The target is an archaeal SET domain-containing protein.

Target sequence: MAARYRDRSWLDPRLALLQSSIHGKGLVATQTFRIDEVVIVFGGTLFSKEDIAAGKANNHTLMQVDEDLWLGDPANQPLGKDYFLNHSCDPNLWIADDVTLTARRRIDPGEEVTMDYATHFADPGWTMRNSCNCGSSLCRRIVTGRDWMLKDLQAKYHGHFSRLLNKRIAQVQSAS

Starting minibinder sequence: PRFFFFSFMSPEGMLKQLEMNFGASFKQMVEDFEDSGNEEVFLEELEEFFEYFEDQMEEILEAIKKQ

Predicted starting complex, target first:
């Protein structure tokens, strides 16, 4: 049987929803996180592509966990705080195991927690609506569902993509 | 927030998703206010929700125009 996910995403209570310098509201650390600490664990319900196309899921909460399987919230459920996790091209969180986000480095109070959406989002027709404003010198500005194919990101985030994308990257690397 | 619809979603699917989430979210906000009486929290949540709603409607309208 497939591994069971949480019914709802878990966010560490040291996160507060506050004004973001990146976009709108964001999740801000109120206390220190050490490297490798678990910060967010995504959860929800499993959806197929057909379910998503029918509008049954909240798109903004979805992570693809297999070729035709997404984890996230039903459309008829209120927004969870994980919706407010913003993108950065120099993130302080990354995926450590399937749907678990850990601190990629020490995070001090007042810092917004972020992830690189390229580590889990692989819809080749998708482009992030607004240009990235993360402020990093590494900023890609245009973020797409094809970014996981970039060799620099594959090296930077080695083993820290979604389970599906780690597999795809390994396949592409063995074929070159 | 991640403001995106998957490339395989139709505008109709986007509208259905938005309708369901709007209903659920608004219902929850009203229930929380009825339980707490906290007007300041309610108003903050309502403002955030309208920003979310406007963003989603703009994306849906752009998708419809491209049809």
């Amino acid at each position: 049987m497939a591994a069971r996910y949480r019914d709802r995403s878990w966010l560490d209570p040291r996160l507060a929803l506050l004004q973001s310098s990146i976009h709108g509201k964001g999740l801000v650390a109120t206390q220190t996180f050490r490297i490798d600490e678990v910060v967010i664990v995504f959860g929800g319900t499993l959806f197929s592509k057909e379910d998503i196309a029918a509008g049954k899921a909240n798109n903004h909460t979805l992570m693809q966990v297999d070729e035709d399987l997404w984890l996230g919230d039903p459309a008829n459920q209120p927004l969870g705080k994980d919706y407010f996790l913003n993108h950065s091209c120099d993130p302080n969180l990354w995926i450590a195991d399937d749907v678990t986000l850990t601190a990629r480095r020490r995070i001090d109070p007042g810092e917004e927690v972020t992830m690189d959406y390229a580590t889990h989002f692989a819809d080749p027709g998708w482009t992030m609506r607004n240009s990235c404003n993360c402020g990093s010198s590494l900023c890609r500005r245009i973020v797409t569902g094809r970014d996981w194919m970039l060799k620099d990101l594959q090296a930077k985030y080695h083993g820290h993509f979604s389970r599906l994308l780690n597999k795809r990257i390994a396949q592409v690397q063995s074929a070159s | 927030p991640r403001f995106f619809f998957f490339s395989f979603m139709s505008p109709e699917g986007m509208l259905k998703q938005l309708e369901m989430n709007f209903g659920a979210s608004f219902k929850q906000m009203v229930e929380d206010f009825e339980d707490s009486g906290n007007e300041e929290v309610f108003l903050e949540e309502l403002e955030e929700f309208f920003e979310y709603f406007e963003d989603q409607m703009e994306e849906i309208l752009e998708a419809i125009k491209k049809q």

All structures and changes in binding described here are computed predictions, not measurements.

## Candidate 1: Phe3, Phe4 and Tyr52

According to the prediction, the variant with Phe3→Gln, Phe4→Trp and Tyr52→Lys binds the target worse than the running best, which is the starting design. In that design's N-terminal loop, Phe3 rests against the target's His23 and Tyr83, and Phe4 against its Phe121 and Trp126. Tyr52, on the binder's second helix, meets target His60, Leu79 and Tyr83.

The variant cannot be placed reliably on the target, so its contacts are unknown. Disturbing these aromatic contacts together may be the cost, but no single swap can be blamed. None is kept.

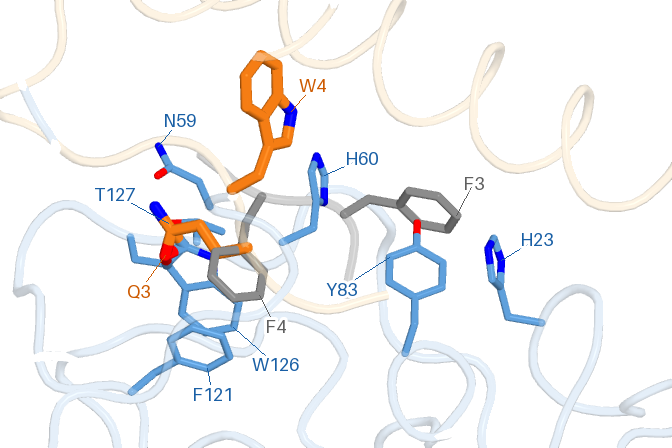
Phe4→Trp and Phe3→Gln, with old side chains in gray, new ones in orange, and target residues including His23, Tyr83, Phe121 and Trp126 in blue. These views use one predicted model apiece and draw its polar contacts as dashes; some don't hold up in repeat predictions, and the text doesn't count them.

## Candidate 2: Ser7, Gln17 and Glu48

With Ser7→Val, Gln17→Leu and Glu48→Phe, predicted affinity for the target worsens. In the running best, loop residue Ser7 hydrogen-bonds to target Asp123 through both backbone and side chain. Gln17, on the binder's first helix, lies against target Gly55, Asn58 and Ala75, while Glu48, on its second, forms a salt bridge with target Lys25.

Valine cannot supply the hydroxyl, nor phenylalanine the charge. Those losses are plausible causes, though there is no dependable model of the new complex to check them against. The starting design stays.

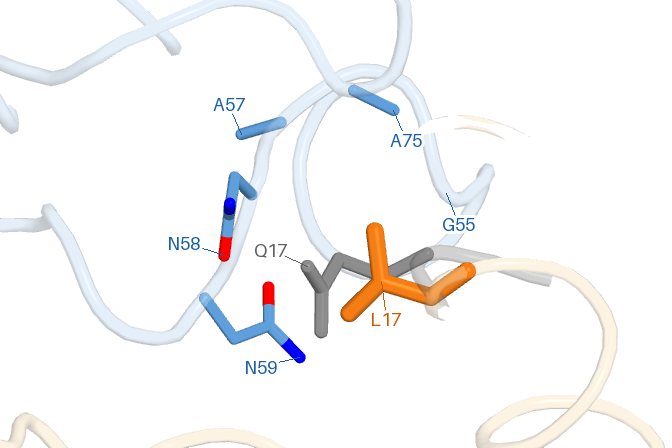
Gln17→Leu beside target Gly55, Asn58 and Ala75.

## Candidate 3: Phe6

Here is what Phe6→Leu does to this binder: it leaves predicted affinity about the same. The loop phenylalanine sits among target Ile52, Asn59, Leu62, Trp70, Phe121 and Asp123. Leucine no longer reaches Asn59 or Leu62 but keeps the rest, suggesting that a smaller hydrophobic side chain can serve this largely nonpolar patch.

Nearby, binder Arg2 trades a hydrogen bond to the backbone of target His60 for a salt bridge with target Asp82. The swap is not carried forward.

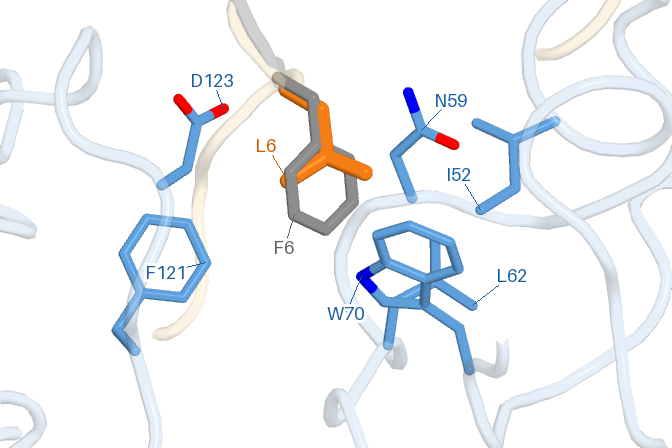
Phe6→Leu among target Ile52, Leu62, Trp70 and Phe121.

## Candidate 4: Phe3, Phe8 and Gln28

The computed affinity with Phe3→Trp, Phe8→Gln and Gln28→Phe roughly equals that of the running best. Binder position 3 leaves target His23 and Tyr83 and uses its backbone to hydrogen-bond to target Trp126. Gln8 gives up the old ring's contacts with target Lys49, Ile52 and Trp70 and finds no lasting partner. On the binder's first helix, Phe28 lies against target Pro78, as the glutamine does.

The binder loop also adjusts, with Arg2 gaining a backbone-to-backbone hydrogen bond with target Tyr83. These positions may be tolerant, or gains may offset losses. The running best is unchanged.

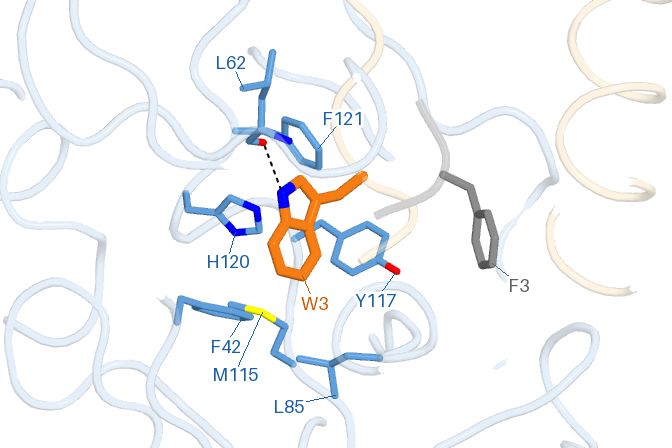
Phe3→Trp, with the old binder laid onto the new pose, near target Phe42, Leu62, Tyr117 and Phe121.

## Candidate 5: Phe5, Glu48 and Gln56

For Phe5→Trp, Glu48→Arg and Gln56→Glu, modelled binding holds about steady versus the running best. Either ring at loop position 5 touches target Asn59, and Glu56 preserves the second helix's hydrogen bond to target His60. Binder Arg48 loses the salt bridge to target Lys25 but lies along that lysine and the target's Leu17 and Phe84.

Tolerance of this charge reversal suggests that the salt bridge is dispensable, or that the new packing compensates. None of the swaps is adopted.

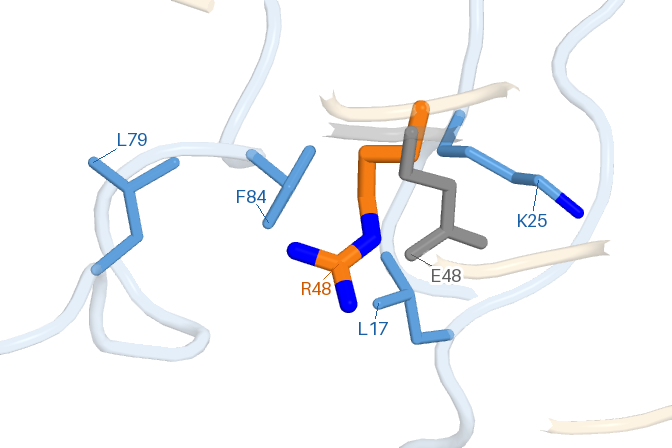
Glu48→Arg with target Leu17, Lys25, Leu79 and Phe84.

## Candidate 6: Glu59

The Glu59→Gln variant, set against the running best, is predicted to be a roughly equivalent binder. This second-helix glutamate only grazes target Arg129, whereas the glutamine settles against it. With no salt bridge there to break, removing the charge probably costs little. The binder keeps Glu59.

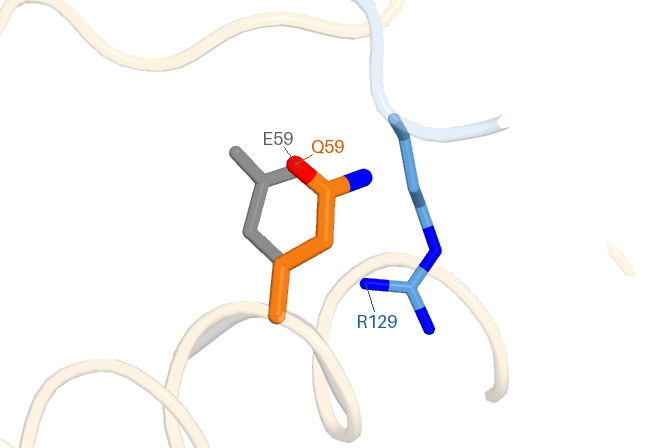
Glu59→Gln next to target Arg129.

## Candidate 7: Phe5

According to the prediction, the Phe5→Thr variant binds the target far better than the running best. Its own contacts do not explain this: the phenylalanine leans on target Asn59, while the threonine merely brushes target Phe121, Asp123 and Trp126.

More happens at binder Arg2, which gains a salt bridge with target Asp82, along with packing and a backbone-to-backbone hydrogen bond with target Tyr83. It loses its bond to the backbone of target His60, and binder Glu48 loses its salt bridge to target Lys25.

A small, β-branched residue may let the loop seat itself better than a bulky ring does. Still, the Asp82 bridge and the Tyr83 bond each appear in earlier candidates without a gain, so neither seems sufficient alone. Thr5 is carried forward in the new running best.

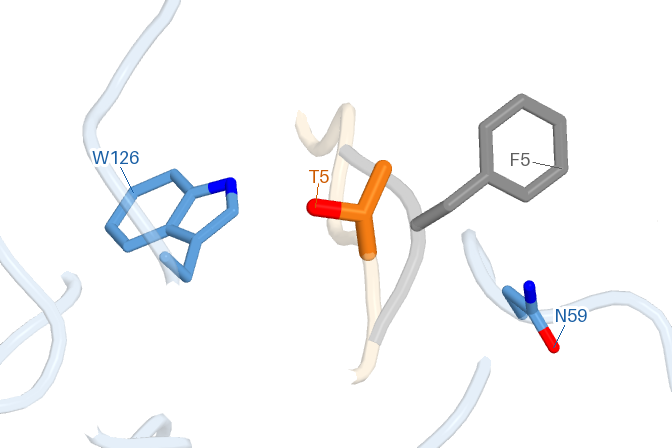
Phe5→Thr with target Asn59 and Trp126.

## Candidate 8: Arg2

With Arg2→Met, predicted affinity for the target worsens sharply. The binder's arginine nestles among target Phe42, Thr61, Tyr83, Leu85 and Tyr117, pairs its charge with Asp82, and ties its backbone to Tyr83 and Tyr117. Methionine touches only target Tyr117 and His120, and binder Phe4 loses contact with those same residues.

Methionine offers length but no charge or comparable hydrogen bonding. This single swap suggests that the arginine both anchors the loop and positions its neighbours. Arg2 stays.

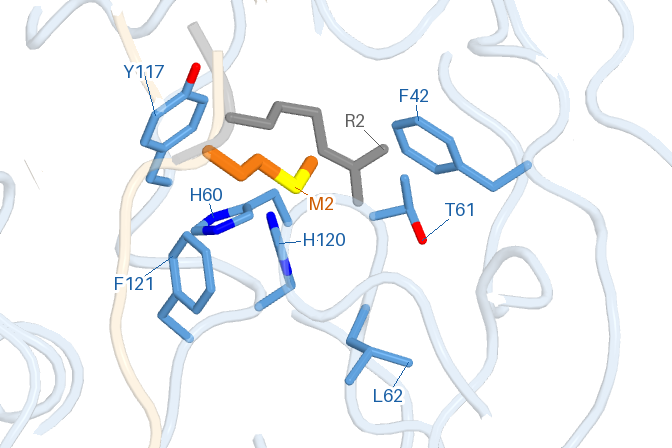
Arg2→Met amid target Phe42, Thr61, Tyr117 and His120.

## Candidate 9: Pro1

Here is what Pro1→Ser does to this binder: it greatly lowers predicted affinity. The terminal proline fits against target His23 and Tyr83, with a hydrogen bond from its backbone to target Tyr117. The serine variant yields no trustworthy bound arrangement.

Proline's rigid, nonpolar ring probably suits these aromatic neighbours in a way that flexible, polar serine cannot. The swap is dropped.

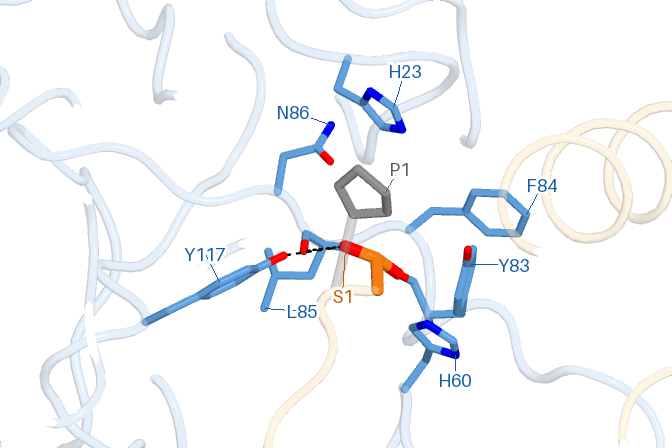
Pro1→Ser near target His23, Tyr83 and Tyr117.

## Candidate 10: Phe3, Gly13 and Glu51

The computed affinity with Phe3→Gln, Gly13→Thr and Glu51→Gln exceeds that of the running best. Binder Gln3 sheds the ring's contacts with target His60, Tyr83 and Arg129 but retains its backbone hydrogen bond to target Trp126. On the first helix, where glycine makes scant contact, Thr13 hydrogen-bonds to the backbone of target Ala53.

On the second helix, Glu51 has no consistent partner, whereas Gln51 meets target Gly24 and Phe84 and bonds to the backbone of Lys25. An amide can donate a hydrogen bond where a carboxylate cannot, which may explain the difference. Binder Glu47 also gains a salt bridge with target Lys25, while binder Asp55 loses one with target Arg129.

The new bonds to the target's backbone plausibly help, but the credit cannot be divided. All three swaps enter the running best.

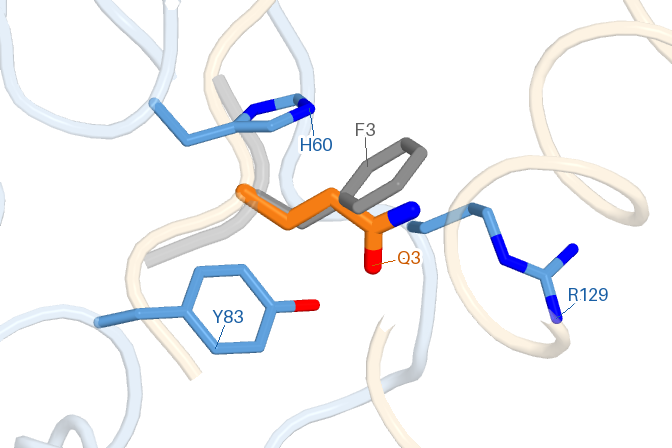
Phe3→Gln with target His60, Tyr83 and Arg129.

## Candidate 11: Glu58

For Glu58→Tyr, modelled binding holds about steady versus the running best. This second-helix position loses its salt bridge with target Arg129 but stays in contact with it. An aromatic ring can lie favorably against arginine, which may make up for the lost charge pair. Glu58 is retained.

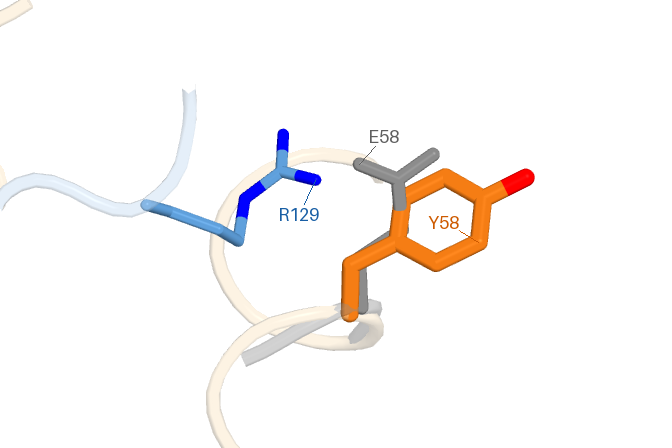
Glu58→Tyr beside target Arg129.

## Candidate 12: Met9, Tyr52 and Gln56

The variant with Met9→Ser, Tyr52→His and Gln56→His, set against the running best, is predicted to be a much weaker binder. In the loop, the short serine loses methionine's hold on target Ile52 and Asn59. Binder His52 keeps contact with target Leu79 and Tyr83 but not His60. Binder His56 still hydrogen-bonds to target His60, but no longer to Tyr83.

The backbone bonds from binder Gln3 to target Trp126 and from binder Phe4 to target Asn59 disappear as well. Loosening loop and helix together may account for the size of the drop, though no swap is isolated. All are discarded.

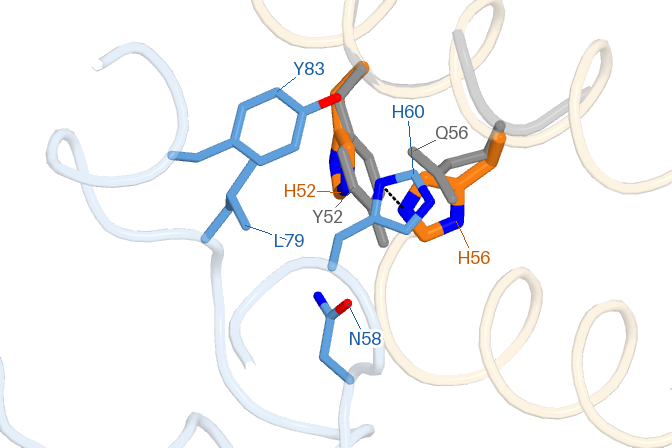
Tyr52→His and Gln56→His with target Asn58, His60, Leu79 and Tyr83.

## Candidate 13: Gln51

According to the prediction, the Gln51→Phe variant binds the target worse than the running best. The ring touches target Gly24 and Lys25 but forfeits the glutamine's hydrogen bond to the Lys25 backbone and its contact with target Phe84. Binder Tyr52 also slips off target His60.

Since glutamate here makes no lasting contact either, the site appears to favor a neutral hydrogen-bond donor over bulk or negative charge. Gln51 stays.

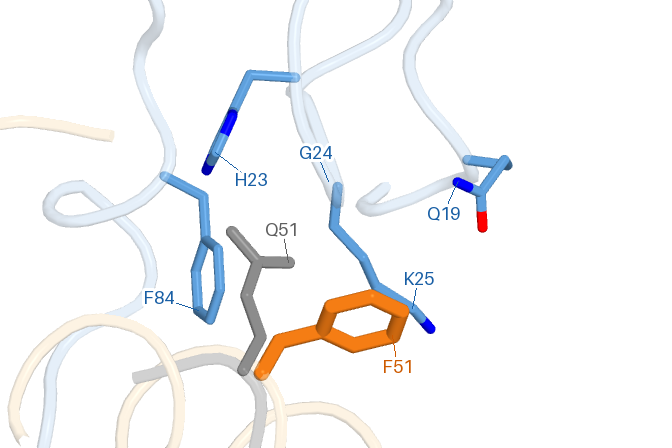
Gln51→Phe near target Gly24, Lys25 and Phe84.

## Candidate 14: Phe4, Gln28 and Glu58

With Phe4→Val, Gln28→Lys and Glu58→Asp, predicted affinity for the target worsens. Binder Phe4 is surrounded by the rings of target His60, Tyr117, His120, Phe121 and Trp126. Valine still makes backbone hydrogen bonds, but its side chain reaches only Phe121. Binder Lys28 preserves the contact with target Pro78, and Asp58 the salt bridge with target Arg129.

An underfilled aromatic pocket is the likeliest cause, although the swaps come together and other contacts also lapse, including the bond from binder Thr13 to target Ala53. The running best stands.

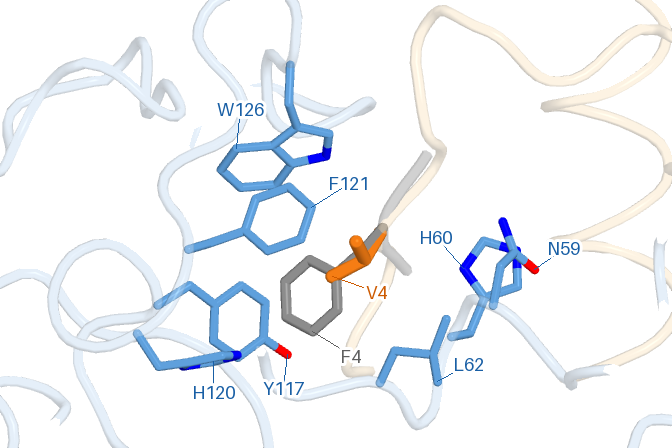
Phe4→Val among target His60, Tyr117, His120, Phe121 and Trp126.

## Candidate 15: Pro1, Phe4 and Tyr52

Here is what Pro1→Leu, Phe4→Arg and Tyr52→Leu do to this binder: they lower predicted affinity steeply. The swaps remove the proline beside target His23 and Tyr83, put a charge on the residue that fills the aromatic pocket, and take away the ring lying on target His60, Leu79 and Tyr83.

The new complex is too uncertain to read contacts from. The result is consistent with a preference for rings at these positions, but does not show which loss matters most. Nothing is carried forward.

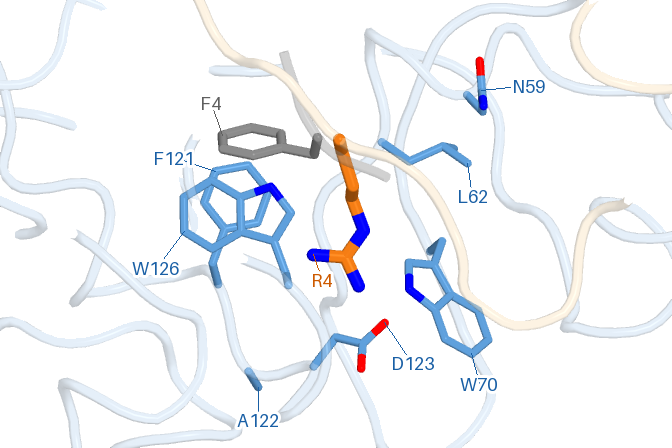
Phe4→Arg with target Asn59, Leu62, Trp70, Phe121 and Trp126.

## Candidate 16: Asn21, Glu48 and Tyr52

The computed affinity with Asn21→Thr, Glu48→Met and Tyr52→Phe exceeds that of the running best. On the first helix, Thr21 keeps the backbone-to-backbone bond with target Ala75, while the side-chain hydrogen bond moves from the backbone of target Gln77 to that of Ala75. Binder Phe52 retains contact with target His60, Leu79 and Tyr83, so the tyrosine hydroxyl seems unnecessary.

Binder Met48 stays on target Leu17 and Phe84 and exchanges Lys25 for Lys81. Methionine plausibly suits that nonpolar pair better than glutamate does. Binder Glu44 also gains contact with target Leu17 and a salt bridge with target Lys81. The improvement belongs to the set, and all three swaps are kept.

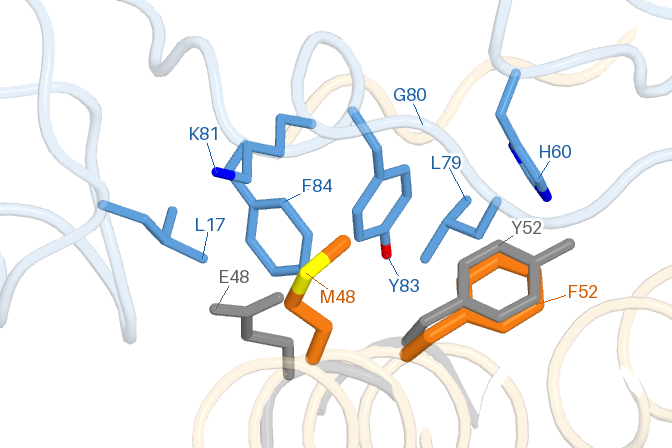
Glu48→Met and Tyr52→Phe with target Leu17, His60, Leu79, Lys81, Tyr83 and Phe84.

## The final design

The best design overall carries Phe3→Gln, Phe5→Thr, Gly13→Thr, Asn21→Thr, Glu48→Met, Glu51→Gln and Tyr52→Phe. It is predicted to bind far better than the starting design, and its interface is modelled with confidence.

Final sequence: PRQFTFSFMSPETMLKQLEMTFGASFKQMVEDFEDSGNEEVFLEELEMFFQFFEDQMEEILEAIKKQ

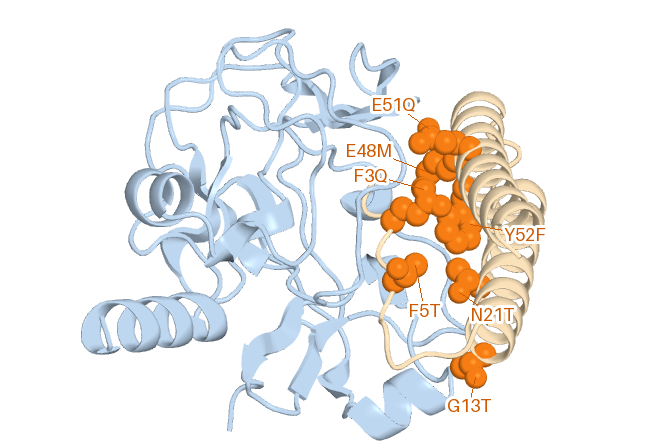
The whole final complex, with the target in pale blue, the binder in pale orange, and side chains that differ from the start as orange spheres.

## What this target wants from a binder

The predictions favor a closely seated N-terminal loop. The clearest evidence, from single swaps, supports Pro1 against target His23 and Tyr83, Arg2 paired with target Asp82, and a small threonine in place of phenylalanine at position 5. Combined swaps also point to Phe4 in the target's aromatic pocket. Binder position 6 accepts either phenylalanine or leucine, and position 3 can do without a ring in the Thr5 loop. Binder Ser7 and Met9 are prudent to keep, though neither is tested alone.

Along the helices, the favored designs use neutral polar side chains at binder positions 13, 21 and 51 to hydrogen-bond to the target's backbone. They place Met48 on target Leu17 and Phe84, a six-membered aromatic ring at position 52, and Gln56 within bonding reach of target His60 and Tyr83. Individual surface charges seem to matter less, since those at binder positions 48, 58 and 59 can be changed without a predicted loss.

The predictions argue against removing the binder's terminal proline or the charge of Arg2, restoring bulk at position 5, or trading the Gln51 amide for a ring. Less certainly, they also disfavor shrinking, enlarging or charging Phe4, and putting lysine, histidine or leucine at binder position 52.